Side-chain replacements in a minibinder for a phage head-tail connector protein

Our target was the phage gp6-like head-tail connector protein from an unclassified Gilliamella.

Target sequence: MIVDLEIMKQHLSIDNDLTIHDKLIKSYIQAAHKHIENELNSKIVTSSEQISECGSKKVIYFDESLRQAVYLIVTHWFENRGIISVGNNVNKLPMAVDVLLFPYREHFIG

Starting binder: HHHHDDDDEELIRELADALERLYEQYGPDGYIDKFLKEVKKKFPKSFFKKYYKYIKKFLKKAKGLPPPIIAIAISSLLRRALAAYRQ

Structure prediction before any mutation:
Amino acid sequence: MIVDLEIMKQHLSIDNDLTIHDKLIKSYIQAAHKHIENELNSKIVTSSEQISECGSKKVIYFDESLRQAVYLIVTHWFENRGIISVGNNVNKLPMAVDVLLFPYREHFIG
Amino acid sequence: HHHHDDDDEELIRELADALERLYEQYGPDGYIDKFLKEVKKKFPKSFFKKYYKYIKKFLKKAKGLPPPIIAIAISSLLRRALAAYRQ
Repeated sequence: MIVDLEIMKQHLSIDNDLTIHDKLIKSYIQAAHKHIENELNSKIVTSSEQISECGSKKVIYFDESLRQAVYLIVTHWFENRGIISVGNNVNKLPMAVDVLLFPYREHFIG
Repeated sequence: HHHHDDDDEELIRELADALERLYEQYGPDGYIDKFLKEVKKKFPKSFFKKYYKYIKKFLKKAKGLPPPIIAIAISSLLRRALAAYRQ
């Protein structure tokens, strides 16, 4: 997983000894990873060695901006895991996620 | 040896630190022009001319967010812009 479970639990203010949510949080970390890859139409890599394994797919390096986006996405889903919503707001990710992904949405010409 | 990569990371770190200081000093609207002046000062004129509009667009979109979040995202944006500029 691109984010350690123990670190994610610290962000959620969950004691590491409390394990009843561990499977759910792991699934949210994996889902947030895929969500970002789908949003950016890109493969996230953690090292240059992985680039050649991605073929022709666009690749992006996992950095602090993407790490914070994962934290916010997982936190949003976790905090809303038991809420049934009428309307758009519970399913909508925080605006900060769009800002953290903005650097990867721009097409920079050298 | 990629000397530009090390120098670029130093400049990015300096600008991220400057962003948080300027935000504290001038507030969420007042810091933007001050920060753009720092980018202009620290990078080549051609870099600033090419990427100024993207940086300003980002700062306006980030209005109202905590400065540490803005600093993290601007660091990523500057890193990507510098990588394109040096190719």

All the structures and effects here came from computational prediction, without measurement, and real binding may differ.

We began with I72E and A73L in the binder, and the predicted result was a large loss of binding. Binder Ile72 had rested against the target's Glu64, Ser65 and Gln68, and Ala73 against its Val99 and Leu100. The new complex could not be modelled reliably. A negative charge beside Glu64 could have been responsible, as could crowding by the leucine.

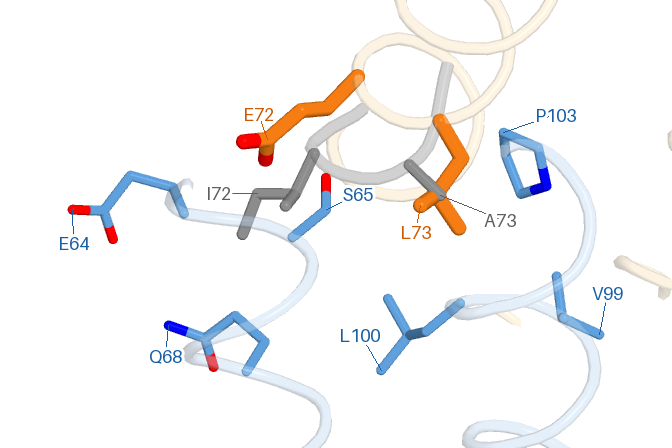
Binder replacements I72E and A73L near target Glu64, Gln68, Val99 and Leu100, with old side chains gray, new ones orange and target residues blue. In every panel, a dashed line is a polar contact in that particular model; the discussion ignores those that don't recur across predictions.

The form carrying I69Y and S76Y was predicted to perform worse than the incumbent, still our starting binder. Its Ile69 had touched target Leu100, while Ser76 had hydrogen-bonded to target Asp63 and Tyr104 and lain against Pro103. With both tyrosines in, the binder's placement became uncertain, perhaps because at least one ring lacked room.

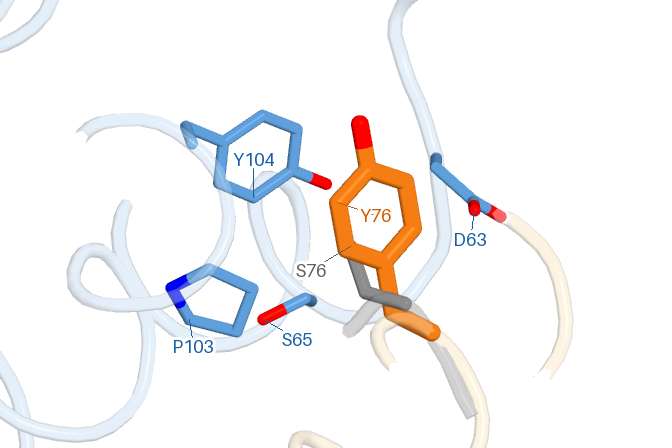
Binder replacement S76Y with target Asp63, Ser65, Pro103 and Tyr104.

Adding R80Q was expected to make binding about the same, and the incumbent stayed. Glutamine kept the arginine's contacts with target Pro103, Tyr104 and Phe108 but gave up its hydrogen bond to the Pro103 backbone. Apparently neither that bond nor the positive charge mattered much.

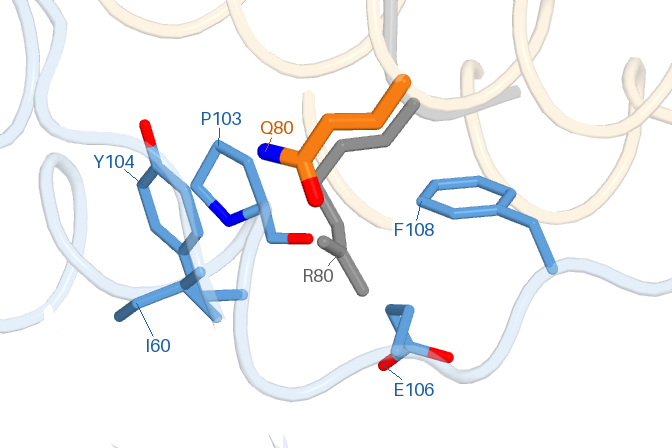
Binder replacement R80Q with target Pro103, Tyr104 and Phe108.

When the binder took on R79Y, the modelled result was a loss of binding. Arg79 had formed a salt bridge with target Asp63, which a neutral tyrosine could not reproduce. No dependable structure emerged, but the result suggested that this charge pair was useful.

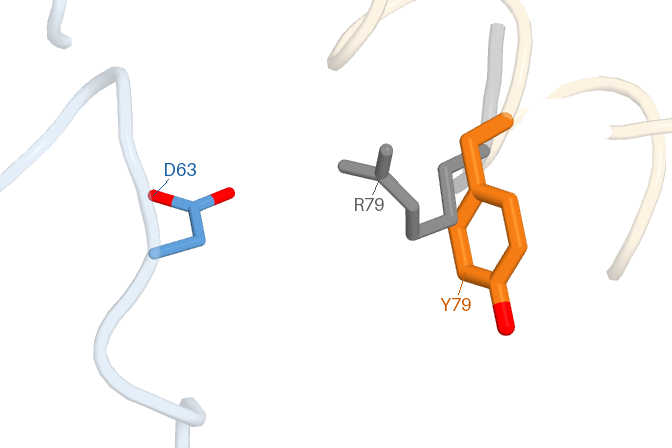
Binder replacement R79Y with target Asp63.

The F58L form performed far better than the incumbent in prediction, and took its place. Leucine met the same target residues as phenylalanine had, Val99 and Phe102. Elsewhere, binder Tyr51 actually lost its hydrogen bond to the target's Ile109 backbone, and binder Ala81 eased away from target Phe108. So the contacts did not explain the gain; my guess is that a smaller, branched side chain fitted this hydrophobic patch more comfortably.

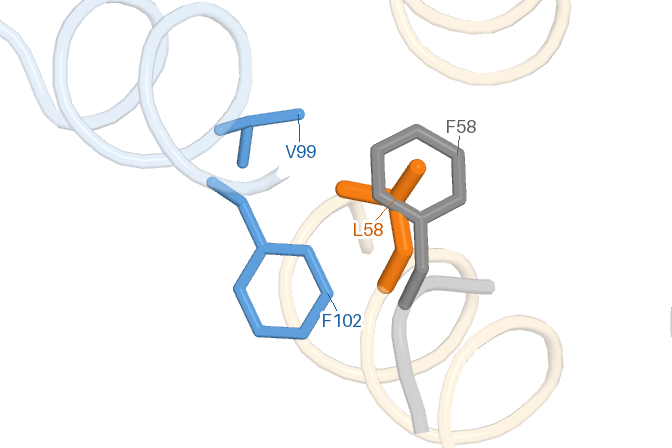
Binder replacement F58L with target Val99 and Phe102.

With Y54H added, computed binding was essentially no different. Histidine lay against target Glu106 and Phe108, just as tyrosine had. The binder's Tyr51 hydrogen bond and Ala81 contact both returned, without appreciable benefit, and we kept the incumbent.

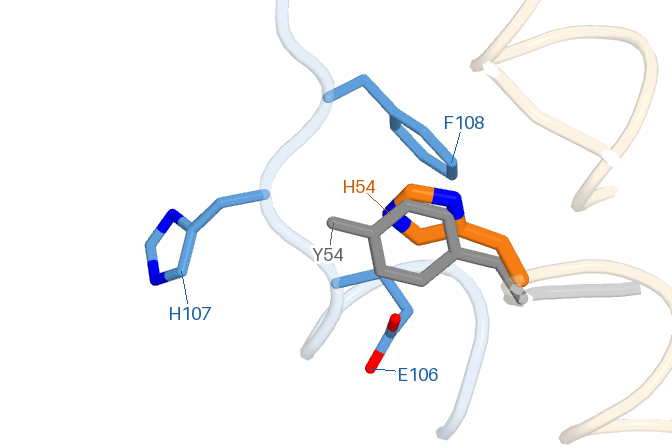
Binder replacement Y54H with target Glu106, His107 and Phe108.

Next came L58Y, and with it a large predicted loss of binding. Leucine had sat against target Val99 and Phe102, whereas the tyrosine design found no trustworthy position. Since leucine had also beaten phenylalanine, an aromatic ring seemed a poor fit here, and burying a hydroxyl may have added to the cost.

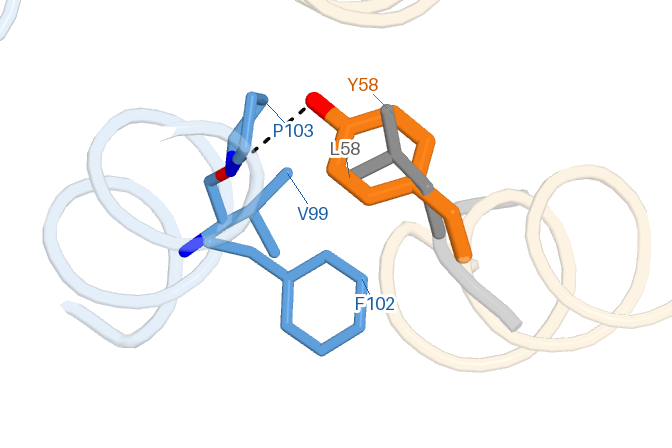
Binder replacement L58Y with target Val99, Phe102 and Pro103.

The K57E form was modelled on a par with the incumbent and was not retained. Lysine and glutamate both touched target Phe102, presumably through their carbon stems. Binder Tyr54 traded target Glu106 for His107, and binder Ala81 regained Phe108. The starting binder's salt bridge from Lys57 to target Glu106 was already absent in the incumbent, which may be why reversing the charge mattered so little.

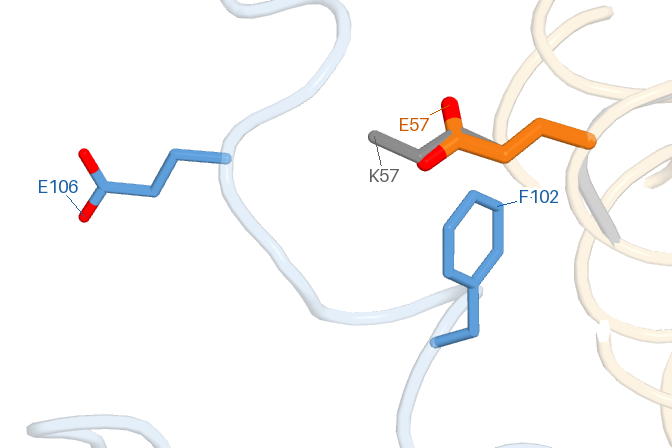
Binder replacement K57E with target Phe102 and Glu106.

Adding L58N, K61L and L77E together was expected to make binding much weaker. Binder Leu58 had covered target Val99 and Phe102, and Leu77 had covered Phe102, Pro103 and Phe108. Lys61 had touched Phe102 and formed a salt bridge with target Asp98. The new arrangement was too uncertain to read. Polar groups on a hydrophobic surface and a lost charge pair were both plausible causes.

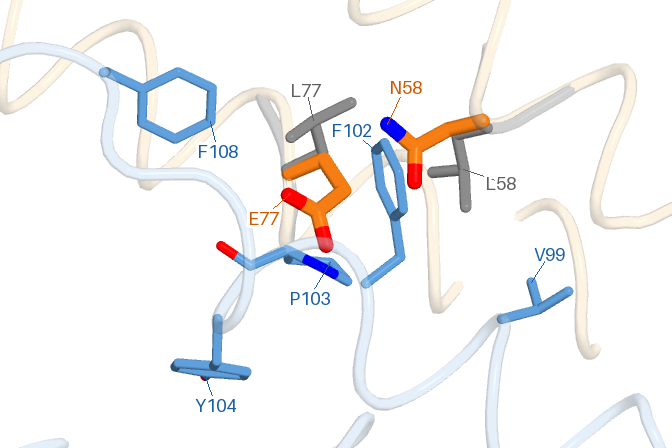
Binder replacements L58N and L77E, overlaid on the earlier design's pose, with target Val99, Phe102, Pro103 and Phe108.

When the binder took on Y51K, L65Y and A73L, the prediction was a steep loss of binding. Its Tyr51 had leaned on target Phe108, its loop residue Leu65 on Ala96 and Val99, and its Ala73 on Val99 and Leu100. No convincing complex formed in the model. A73L had now appeared in two poor designs, hinting at tight space, though it was never tested alone.

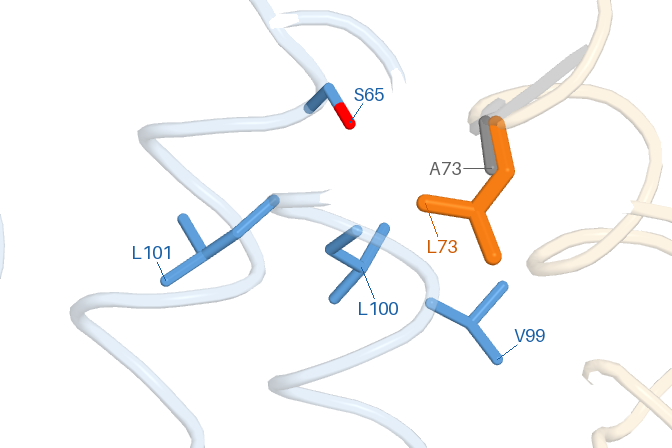
Binder replacement A73L, overlaid on the earlier design's pose, with target Ser65, Val99, Leu100 and Leu101.

The Y54F form was predicted to perform about as well as the incumbent, which stayed. Phenylalanine preserved the contacts with target Glu106 and Phe108, so the tyrosine hydroxyl appeared dispensable. On this background, all three rings had served about equally.

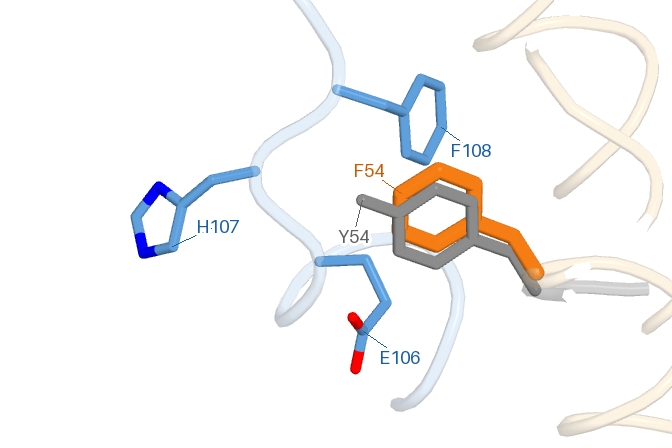
Binder replacement Y54F with target Glu106, His107 and Phe108.

With K50P and L65Y added, computed binding became far weaker. Binder Lys50 had only grazed target Ile109, while Leu65 had contacted Ala96 and Val99. The binder could no longer be placed with confidence. Proline may have disturbed the binder's third helix, or tyrosine may have been too bulky for the loop site; we could not separate the two.

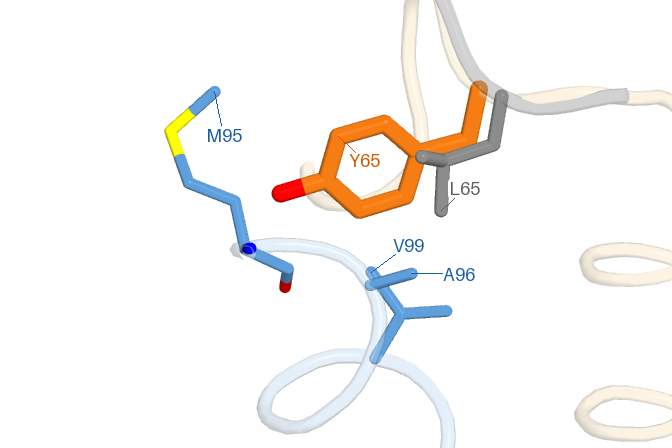
Binder replacement L65Y with target Met95, Ala96 and Val99.

We then had K61R, L77Q and A81K, for which the modelled result was a large loss of binding. No reliable structure showed what became of the contacts. Arginine could in principle have kept Lys61's salt bridge to target Asp98. I would sooner suspect the others: glutamine replaced a leucine facing target Phe102, Pro103 and Phe108, and a long, charged lysine replaced an alanine that just brushed Phe108.

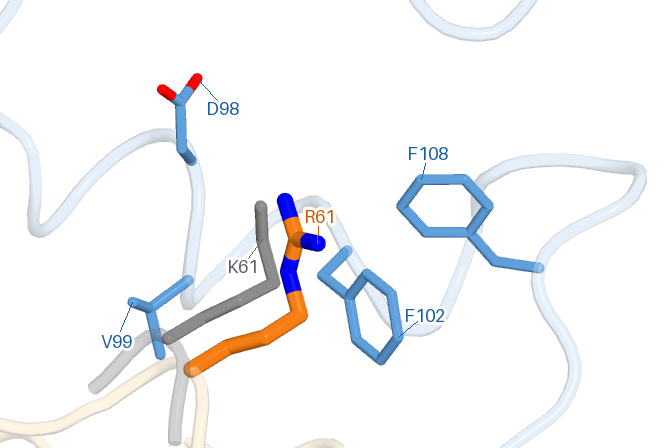
Binder replacement K61R with target Asp98, Val99, Phe102 and Phe108.

The form with S76A and R80I was predicted to perform better than the incumbent, and both replacements were carried forward. Alanine gave up serine's hydrogen bonds to target Asp63 and Tyr104, and nestled against Pro103 and Tyr104. Isoleucine touched that same pair, without arginine's backbone hydrogen bond or its Phe108 contact. Binder Tyr54 also shifted from target Glu106 to His107. Polar groups must shed water to bind, so nonpolar cover may have suited this proline and ring better, though neither replacement could be credited alone.

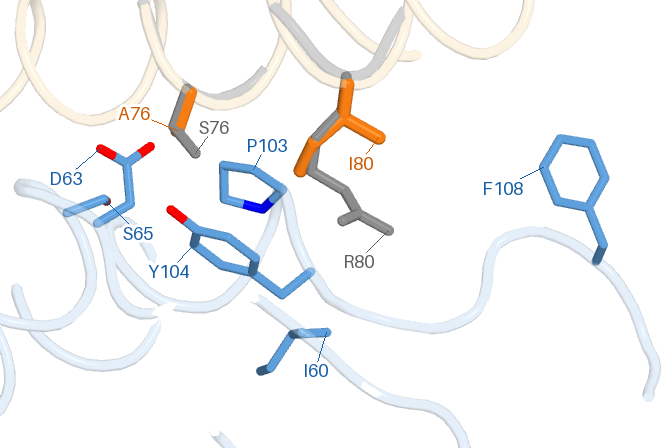
Binder replacements S76A and R80I with target Asp63, Pro103, Tyr104 and Phe108.

Adding A62F and L77V was expected to make binding much weaker. In the incumbent, binder Ala62 touched target Val99 and Leu77 touched Pro103. The new pose was unresolved. Phenylalanine may have crowded Val99, while valine is shorter than leucine and less favorable in a helix.

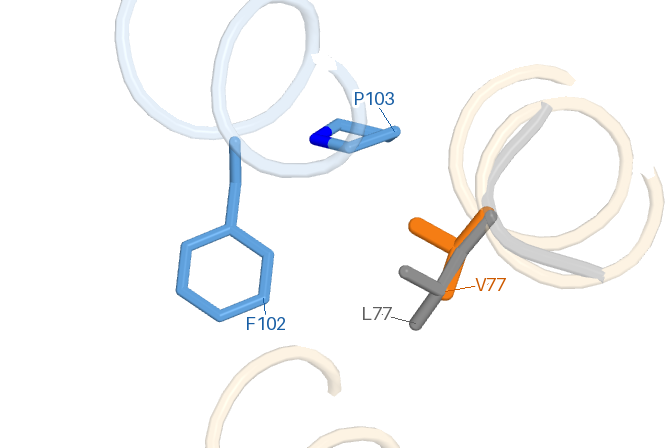
Binder replacement L77V, overlaid on the earlier design's pose, with target Phe102 and Pro103.

When the binder took on D17A, Y54H and L65V, the predicted result was an improvement in binding, and this design became the incumbent. Position 17, in the binder's first helix, had no stable target contact before or after. Where Tyr54 had touched target His107, histidine hydrogen-bonded to that residue's backbone and contacted Glu106 and Phe108. Valine at 65 kept target Ala96 and exchanged Val99 for Met95. Binder Lys50 and Tyr51 also regained hydrogen bonds to the backbone of target Gly110 and Ile109, respectively. A firmer hold on the target's tail may have helped, but Y54H alone had earlier been neutral, so the gain belonged to the combination.

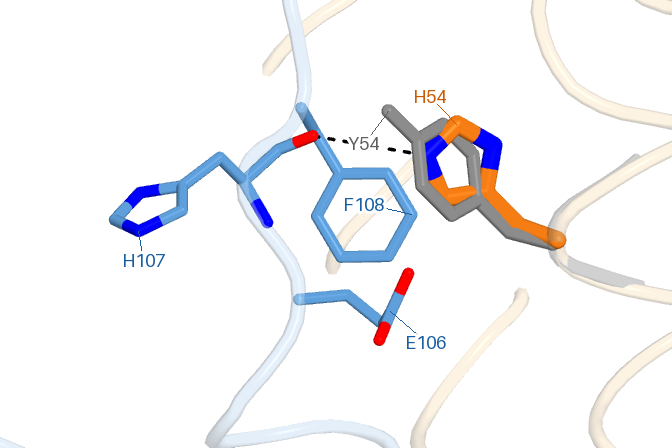
Binder replacement Y54H with target Glu106, His107 and Phe108.

The form with H54F, L58F and L77I performed far worse than the incumbent in prediction. Binder Phe54 touched target Phe102 and Phe108, losing the Glu106 contact and the His107 hydrogen bond. Phe58 still met Val99 and Phe102, while Ile77 kept Pro103 and Phe108 but lost Phe102. Binder Lys50 and Tyr51 lost their hydrogen bonds to the tail, and new contacts from binder Val65 to target Val99 and binder Ile69 to target Ala96 evidently did not compensate. Undoing the favorable F58L was a likely contributor, although this design did not isolate it.

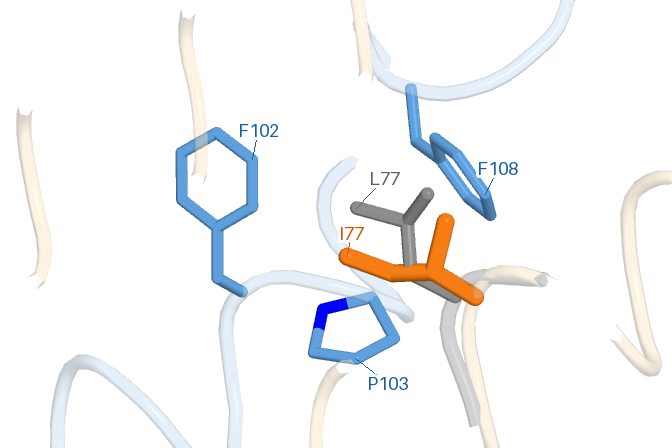
Binder replacement L77I with target Phe102, Pro103 and Phe108.

The best design overall therefore carried D17A, Y54H, F58L, L65V, S76A and R80I. It had a confidently modelled interface and was predicted to bind far better than the starting binder.

Final binder: HHHHDDDDEELIRELAAALERLYEQYGPDGYIDKFLKEVKKKFPKSFFKKYYKHIKKLLKKAKGVPPPIIAIAISALLRIALAAYRQ

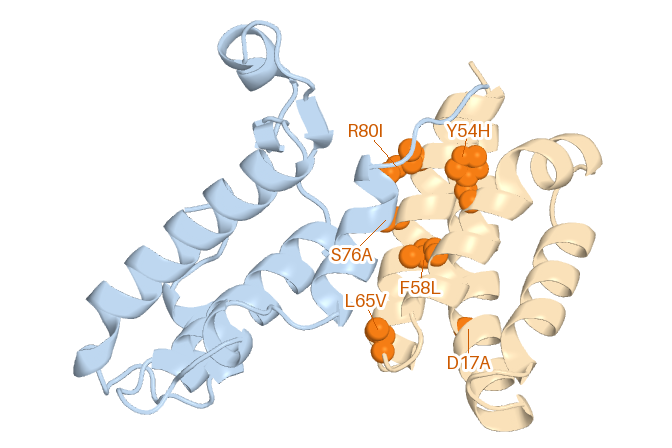
The whole final complex, with the target pale blue, the binder pale orange and side chains that differ from the start as orange spheres.

So what did this target want? The predictions favored close-fitting nonpolar side chains, mainly from the binder's third and fourth helices, over target Val99, Leu100, Phe102, Pro103, Tyr104 and Phe108. The clearest preference was for leucine at binder position 58. Designs that kept Leu77, Ile69, Ile72 and the small alanines at 62, 73 and 81 also fared better, though that evidence came from combined replacements. Ala76 with Ile80 was favored as a pair, and Val65 as part of a trio.

Around that core, the predictions favored keeping binder Arg79 opposite target Asp63. The best design also paired binder Lys61 with target Asp98, and used binder Lys50, Tyr51 and His54 to hydrogen-bond to the backbone of the target's tail. Binder position 57 tolerated either charge, and 54 accepted several rings. The predictions argued against an aromatic ring at 58 and, less directly, against extra bulk at 62, 65, 69, 73 or 76, a negative charge at 72, and polar or beta-branched side chains at 77.